Target, bacterial DNA polymerase subunit beta (possibly one domain): MRAYIWDIPIPQQRVRDFCQRWKIAELSLFGSVLREDFGPDSDVDVLVTFSNDAQWSLYEWVEMIAELREIFGRDVDLLSRQSLRNPFRRHEILKTRETLYAA

Starting nanobody: QVQLQESGGGLVQAGGSLTLSCAVSGLTFSDYGMGWFRQAPGKEREFVAAIRSSGSRTYYTDSVKGRFTISRDNAKNTVFLQMNSLKPEDTAVYYCAASVSVWFLIESGNPGLLYWGQGTQVTVSS

A model of the two together, with the target as the first chain:
């Protein structure tokens, strides 16, 4: 795990509870949070894989992001695996991600 | 009611510069990622640039890297696109967009998760 993510404790139970409530089968971090250039004002990039029965509207996406901001203590950009279509970006994210929760 | 209003388009000679602005109302601007897209006649709308809600990171399509700069002023609810070294291939209607996650601007165009402006014409003459 990258050093800057270790400077802020990951609240494992809050992440588990979040994933169970939002029907998330996998939650991972990617991007700058895993690199040396992550800083106190950096956003956290979060990748989620929703279970097949999850159907969320814009309102629920706003709620999910707000809750993740509380959990991680900083701004969050949320990406679903189902939306990740660019093959080069998909390969890099899936290869380098750090999984925090898997059902 | 969410509204995005672009301005700053016009006619410019190749090699010139323009600054596009997009004023946003009806949402908490600091919670949204912002982006610019463009559509040339007969072509599909394409991603140009995006900026995170905090302004901490920017993203660009390859053809504009080093020439275009996206920025935002969260106190004025405005996103900007500084376009330098313009080429005739940059001729298009430019659209401002807002999304709850910058990744929805970059990876997929889900109309239910994006707000769009009406567009501003940029024409670059040779």
């Amino acid at each position: 795990m990258r050093a800057y993510i270790w400077d802020i404790p990951i609240p494992q139970q809050r992440v588990r509870d979040f994933c169970q409530r939002w029907k998330i089968a996998e939650l991972s971090l990617f991007g700058s949070v895993l690199r040396e250039d992550f800083g106190p004002d950096s956003d956290v990039d979060v990748l989620v894989t929703f279970s097949n029965d999850a159907q969320w509207s814009l309102y629920e996406w706003v709620e999910m992001i707000a809750e993740l901001r509380e959990i991680f203590g900083r701004d969050v950009d949320l990406l679903s695996r189902q939306s990740l279509r660019n093959p080069f970006r998909r390969h890099e994210i899936l290869k380098t991600r750090e999984t925090l929760y898997a059902a | 009611q969410v509204q995005l209003q672009e301005s700053g388009g016009g006619l410019v000679q190749a090699g010139g510069s323009l600054t596009l602005s997009c004023a946003v109302s009806g949402l908490t601007f600091s919670d949204y990622g912002m982006g610019w897209f463009r559509q040339a006649p007969g072509k599909e709308r394409e991603f140009v640039a995006a900026i995170r809600s905090s302004g901490s990171r920017t993203y660009y399509t390859d053809s504009v890297k080093g020439r275009f700069t996206i920025s935002r002023d969260n106190a004025k609810n405005t996103v900007f696109l500084q376009m330098n070294s313009l080429k005739p291939e940059d001729t298009a209607v430019y659209y401002c967009a807002a999304s709850v996650s910058v990744w929805f601007l970059i990876e997929s165009g889900n109309p239910g998760l994006l707000y769009w402006g009406q567009g501003t014409q940029v024409t670059v003459s040779s």

The target site includes an acidic patch (D43, D45, D75, D77), a largely hydrophobic helix (L58, Y59, W61, V62, I65) leading to R69, and the stretch from S83 to R89. Numbering runs sequentially along each chain, without an antibody scheme. All structures and outcomes here are computed, and none is confirmed by experiment.

Problem: What does V100A in the binder's CDR3 do to predicted affinity?

Solution: It raises it. Valine rests against target L58 and I65, whereas alanine meets W61 and V62. Binder D31 and Y32 also reach target V62, although some contacts with R69 and D77 disappear. The smaller side chain may let the binder settle better against the helix. This variant becomes the parent, the design on which further replacements are made.

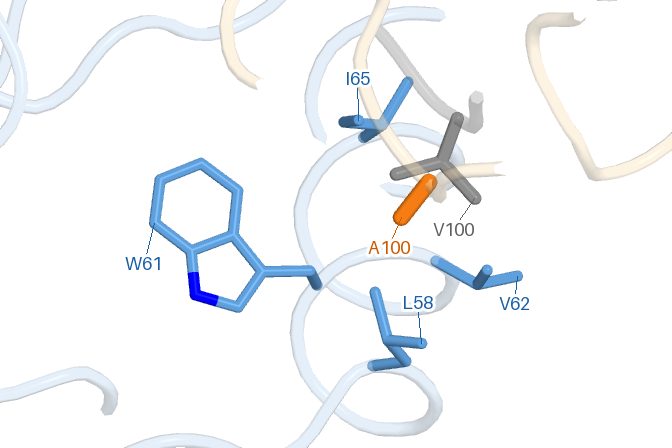
V100A is shown with target L58, W61, V62 and I65, the old side chain gray, the new one orange and the target residues blue. Here and below, any dashes link polar atoms that lie close in one sampled model; the text counts only contacts that most of the models share.

Problem: How would R57M with A100L change the interaction?

Solution: They would greatly weaken it in the prediction. In CDR2, methionine forfeits the salt bridge that R57 makes to target D43. Leucine lies against target V62 and I65, while binder D31 and Y32 leave V62. Lost charge, added bulk or both could be responsible.

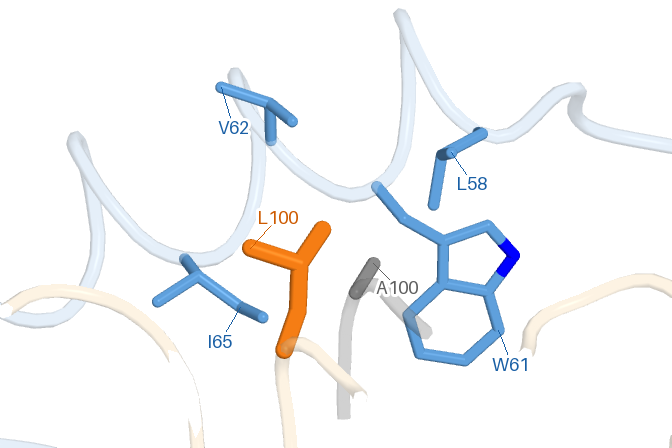
A100L is shown with target L58, W61, V62 and I65.

Problem: Are R52S, S56G and E107D likely to make the binder stickier?

Solution: No, it is predicted to be far less sticky, with no reliable placement on the target. In the parent's CDR2, R52 pairs with target D43 and D45, and S56 hydrogen-bonds to D75. In CDR3, E107 pairs with target R89 and bonds to the backbone of R85 and N86. The shorter aspartate may not reach these partners, but its effect is not isolated.

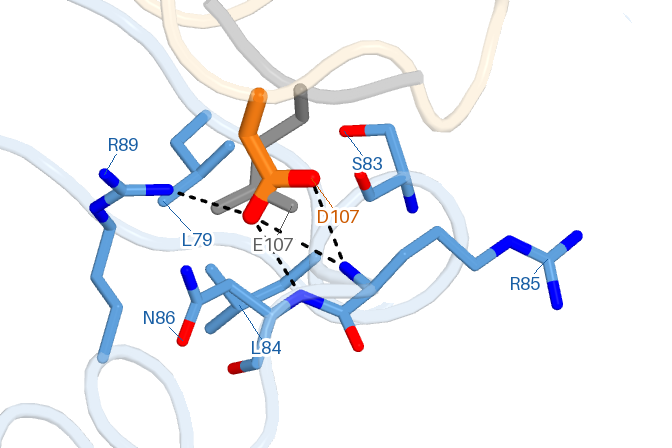
E107D is shown with target L84, R85, N86 and R89.

Problem: Could you check whether R57K with Y115N gives the target a stronger partner than the parent?

Solution: No, the prediction is a weaker one. Lysine keeps the positive charge but only grazes target D43, losing the salt bridge. In CDR3, asparagine hardly reaches target L58, which the tyrosine ring covers in the parent. Either loss could matter.

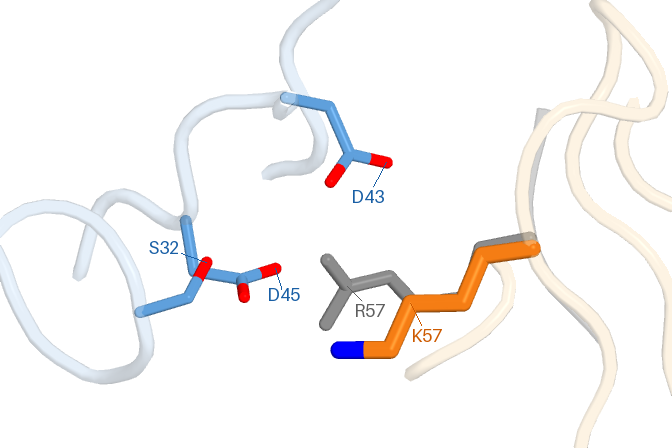
R57K is shown with target S32, D43 and D45.

Problem: What does W103V do to affinity?

Solution: It sharply reduces predicted affinity, leaving no dependable bound arrangement. This CDR3 tryptophan lies against target F30, D45, D77 and L79 and hydrogen-bonds to D45. Valine has neither the broad ring nor its NH donor, which suggests that being hydrophobic is not enough here.

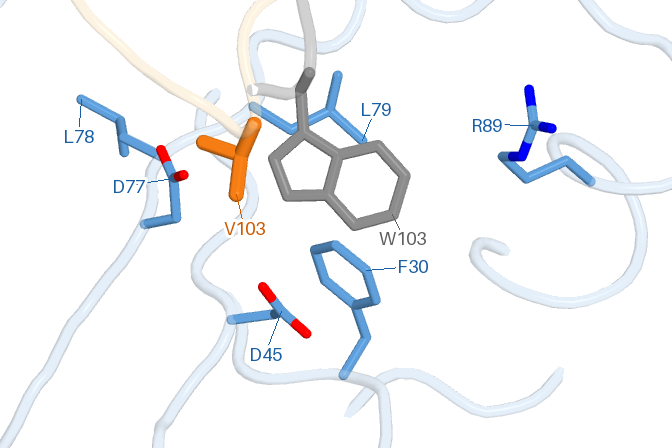
W103V is laid onto the parent's pose beside target F30, D45, D77 and L79.

Problem: How would S108A change the interaction?

Solution: It likely wouldn't change it, according to the prediction. Neither residue at this CDR3 position keeps a lasting hold on the target, so the hydroxyl appears dispensable. Binder Y32 gains contact with target L58 without evident benefit, and the parent keeps S108.

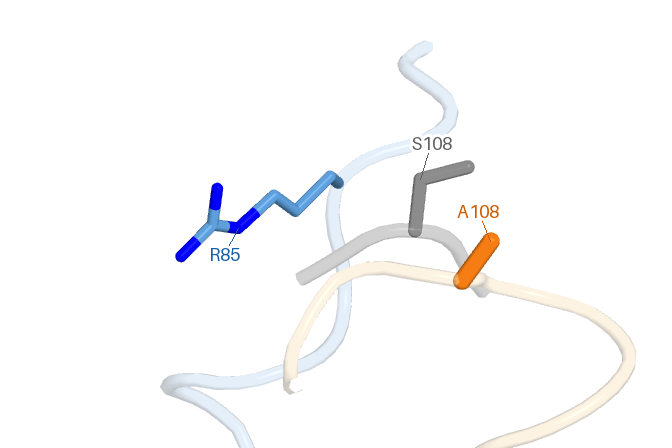
S108A is shown with target R85.

Problem: Are R57L, W103F and L113D likely to make the binder stickier?

Solution: No, it is expected to be much less sticky, and its position is uncertain. Leucine cannot form R57's salt bridge to target D43, and phenylalanine cannot donate W103's hydrogen bond to D45. In CDR3, L113D puts a charge where leucine meets target L58. Each is a plausible cost.

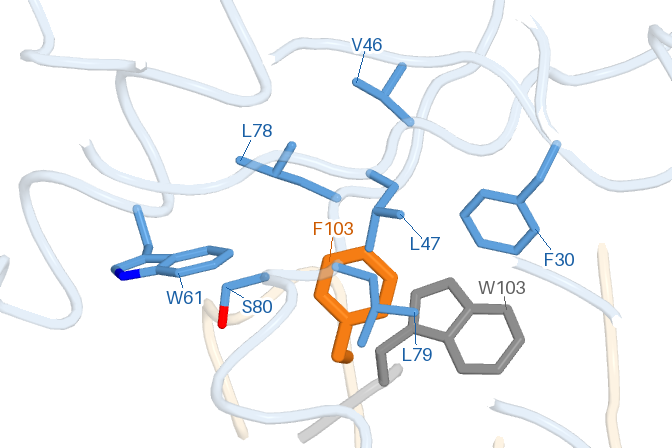
W103F is laid onto the parent's pose beside target F30, W61, L78 and L79.

Problem: Does S54V give the target a stronger partner than the parent?

Solution: No, a far weaker one is predicted. In CDR2, S54 hydrogen-bonds to target D75. Valine merely presses against that aspartate, and binder S56 loses its own bond to it. Covering a carboxylate with a nonpolar group is probably costly, even though binder R52 regains a salt bridge to target D77.

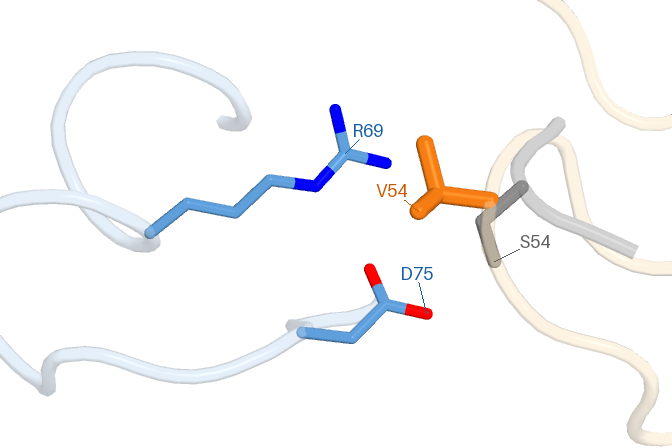
S54V is shown with target R69 and D75.

Problem: What do A100R, S108E and Y115W do to affinity?

Solution: They greatly reduce computed affinity, and no convincing complex emerges. Arginine may crowd target W61 and V62, where alanine fits. However, the variant also adds a charge at position 108 and enlarges the ring facing target L58, so the cause remains open.

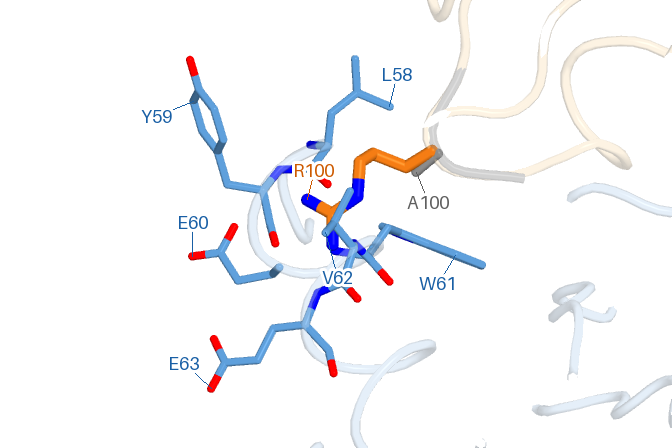
A100R is laid onto the parent's pose beside target L58, W61 and V62.

Problem: How would R57H with V102N change the interaction?

Solution: They would weaken the modelled interaction severely, leaving the docking unresolved. Histidine, shorter and mostly neutral, probably cannot sustain R57's salt bridge to target D43. In CDR3, V102 bonds to target D77 through its backbone, which asparagine retains, so that contact alone does not explain the decline.

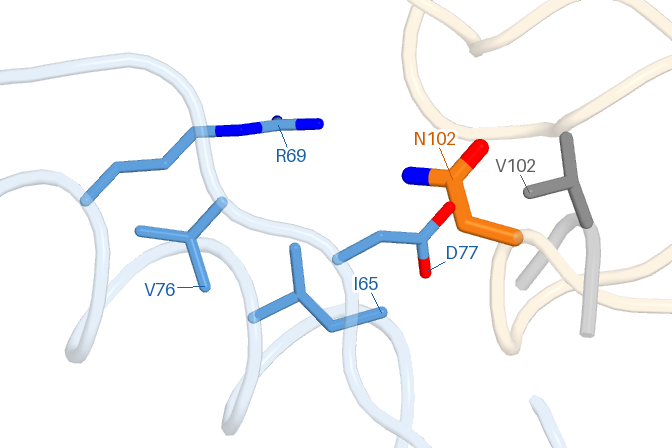
V102N is laid onto the parent's pose beside target I65, R69, V76 and D77.

Problem: Are R52K, S54A and S56G likely to make the binder stickier?

Solution: No, the prediction makes it far less sticky. Lysine preserves the salt bridges to target D43 and D45 and adds one to D77. Yet both serine bonds to target D75 vanish, as does binder S53's bond to target R69. Positive charge alone seems insufficient for this acidic patch.

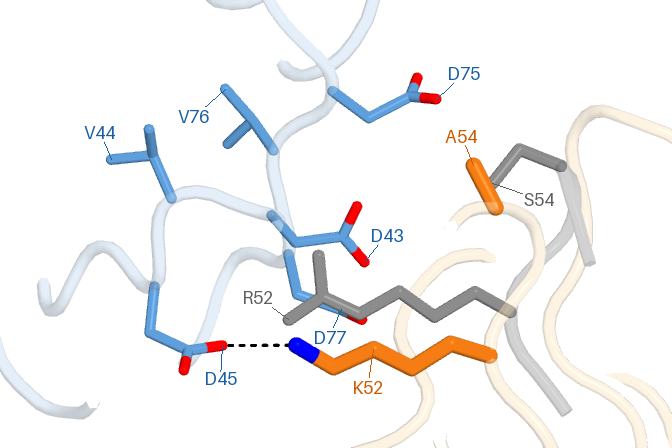
R52K and S54A are shown with target D43, D45, D75 and D77.

Problem: Could you check whether D31N with S99G gives the target a stronger partner?

Solution: Yes, a stronger one is predicted. In CDR1, D31 touches target V62, whereas N31 lies against R69 and bonds to it through the binder backbone. In CDR3, glycine gives up only a glancing contact with target L58. Binder R52 and S101 gain contacts with target D77, although S54 loses its bond to D75. The loops may be settling differently, but neither replacement can take sole credit. Both enter the parent.

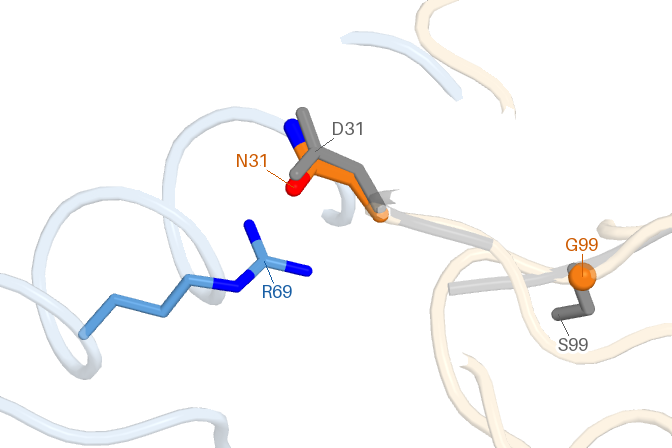
D31N and S99G are shown with target R69, the old binder laid onto the new pose.

Problem: What do R52L, S101K and N110Q do to affinity?

Solution: They reduce predicted affinity steeply, with no trustworthy pose. Leucine cannot pair with target D43, D45 and D77 as R52 does. In CDR3, S101 bonds to the backbone of target L78, where lysine may be too bulky, and the longer glutamine could disturb N110's bond to target S83.

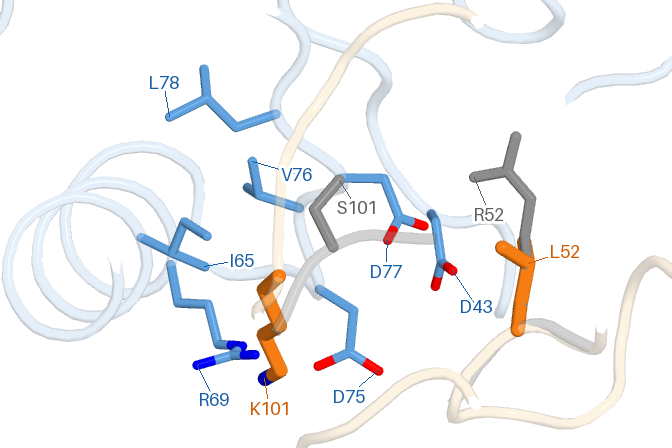
S101K and R52L are laid onto the parent's pose beside target D43, D77 and L78.

Problem: How would V102S, I106V and G109Q change the interaction?

Solution: They are expected to weaken it greatly, and the binder finds no clear seat. Serine may lose V102's packing against target D77. Binder I106 and G109 only brush target R89 and R85, respectively, though replacing glycine could reshape CDR3. The contacts do not single out a cause.

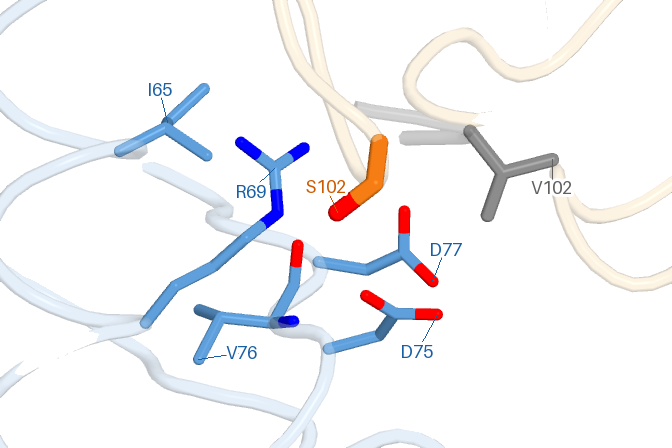
V102S is laid onto the parent's pose beside target I65, V76 and D77.

Problem: Are S53G, I106L and Y115W likely to make the binder stickier?

Solution: Yes, it is predicted to be stickier. Tryptophan keeps tyrosine's contact with target L58 and extends to Y59. In CDR2, glycine sheds only faint contacts with target D43 and D75, while L106, like isoleucine, just skims R89. Wider coverage of the helix is a plausible explanation, though it is not tested alone. All three enter the parent.

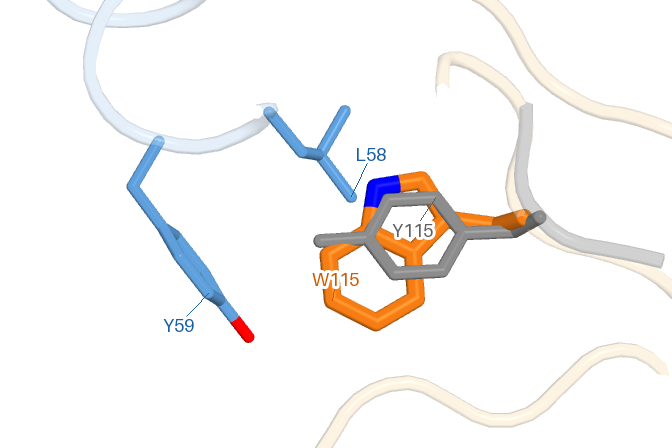
Y115W is shown with target L58 and Y59.

Problem: Do R57N, F104W and E107S give the target a stronger partner?

Solution: No, the computed partner is far weaker and cannot be placed reliably. In this parent, R57 sits near target R35, so removing its charge might ease repulsion. However, serine cannot reproduce E107's salt bridge to target R89, and tryptophan may overfill the spot where CDR3's F104 meets target W61 and I65.

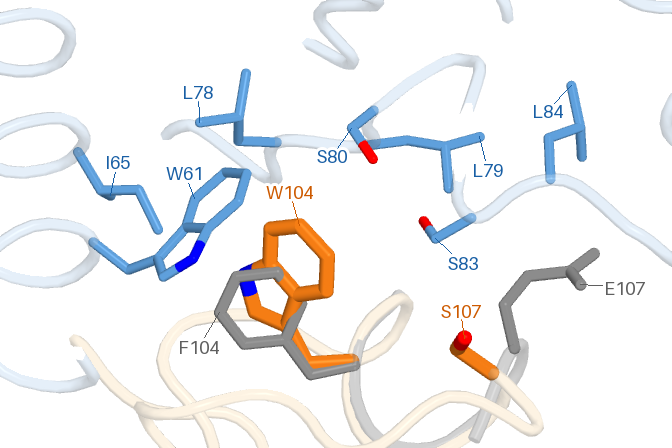
E107S and F104W are laid onto the parent's pose beside target W61, I65 and L84.

Problem: What do R52Q and L106Q do to affinity?

Solution: They reduce it greatly in the prediction, which yields no settled complex. Neutral glutamine cannot replace R52's salt bridges to target D43, D45 and D77. Since L106 scarcely meets target R89, the lost charge is the likelier cause, although an effect on CDR3's shape remains possible.

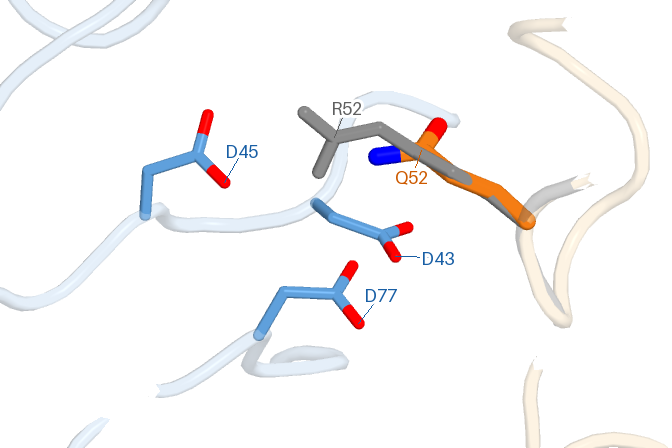
R52Q is laid onto the parent's pose beside target D43, D45 and D77.

The best design carries D31N, S53G, S99G, V100A, I106L and Y115W. It is predicted to bind far better than the starting nanobody, with a confidently modelled interface.

Final nanobody: QVQLQESGGGLVQAGGSLTLSCAVSGLTFSNYGMGWFRQAPGKEREFVAAIRGSGSRTYYTDSVKGRFTISRDNAKNTVFLQMNSLKPEDTAVYYCAAGASVWFLLESGNPGLLWWGQGTQVTVSS

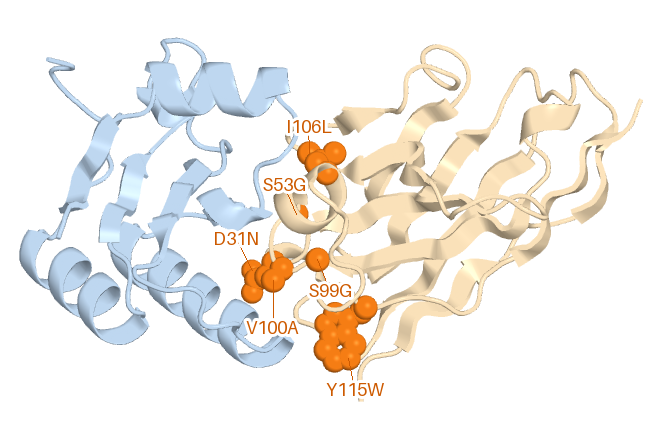
The final complex shows the target in pale blue and the binder in pale orange, with side chains that differ from the start as orange spheres.

At the target's acidic patch, the predictions favor a binder with positive R52 and small polar serines at 54 and 56. In CDR3, they favor W103 for its broad ring and bond to target D45, S101 and V102 along the target's D77 and L78 strand, and E107 reaching target R85, N86 and R89. Against the helix, they favor a small A100 alongside hydrophobic F104, L113 and W115, with N31 beside target R69.

The clearest evidence, from single replacements, argues against valine at binder positions 54, 100 and 103. Combined replacements suggest, less firmly, avoiding a neutral residue at 52, bulk at 100 or 101, and a shorter side chain at 107.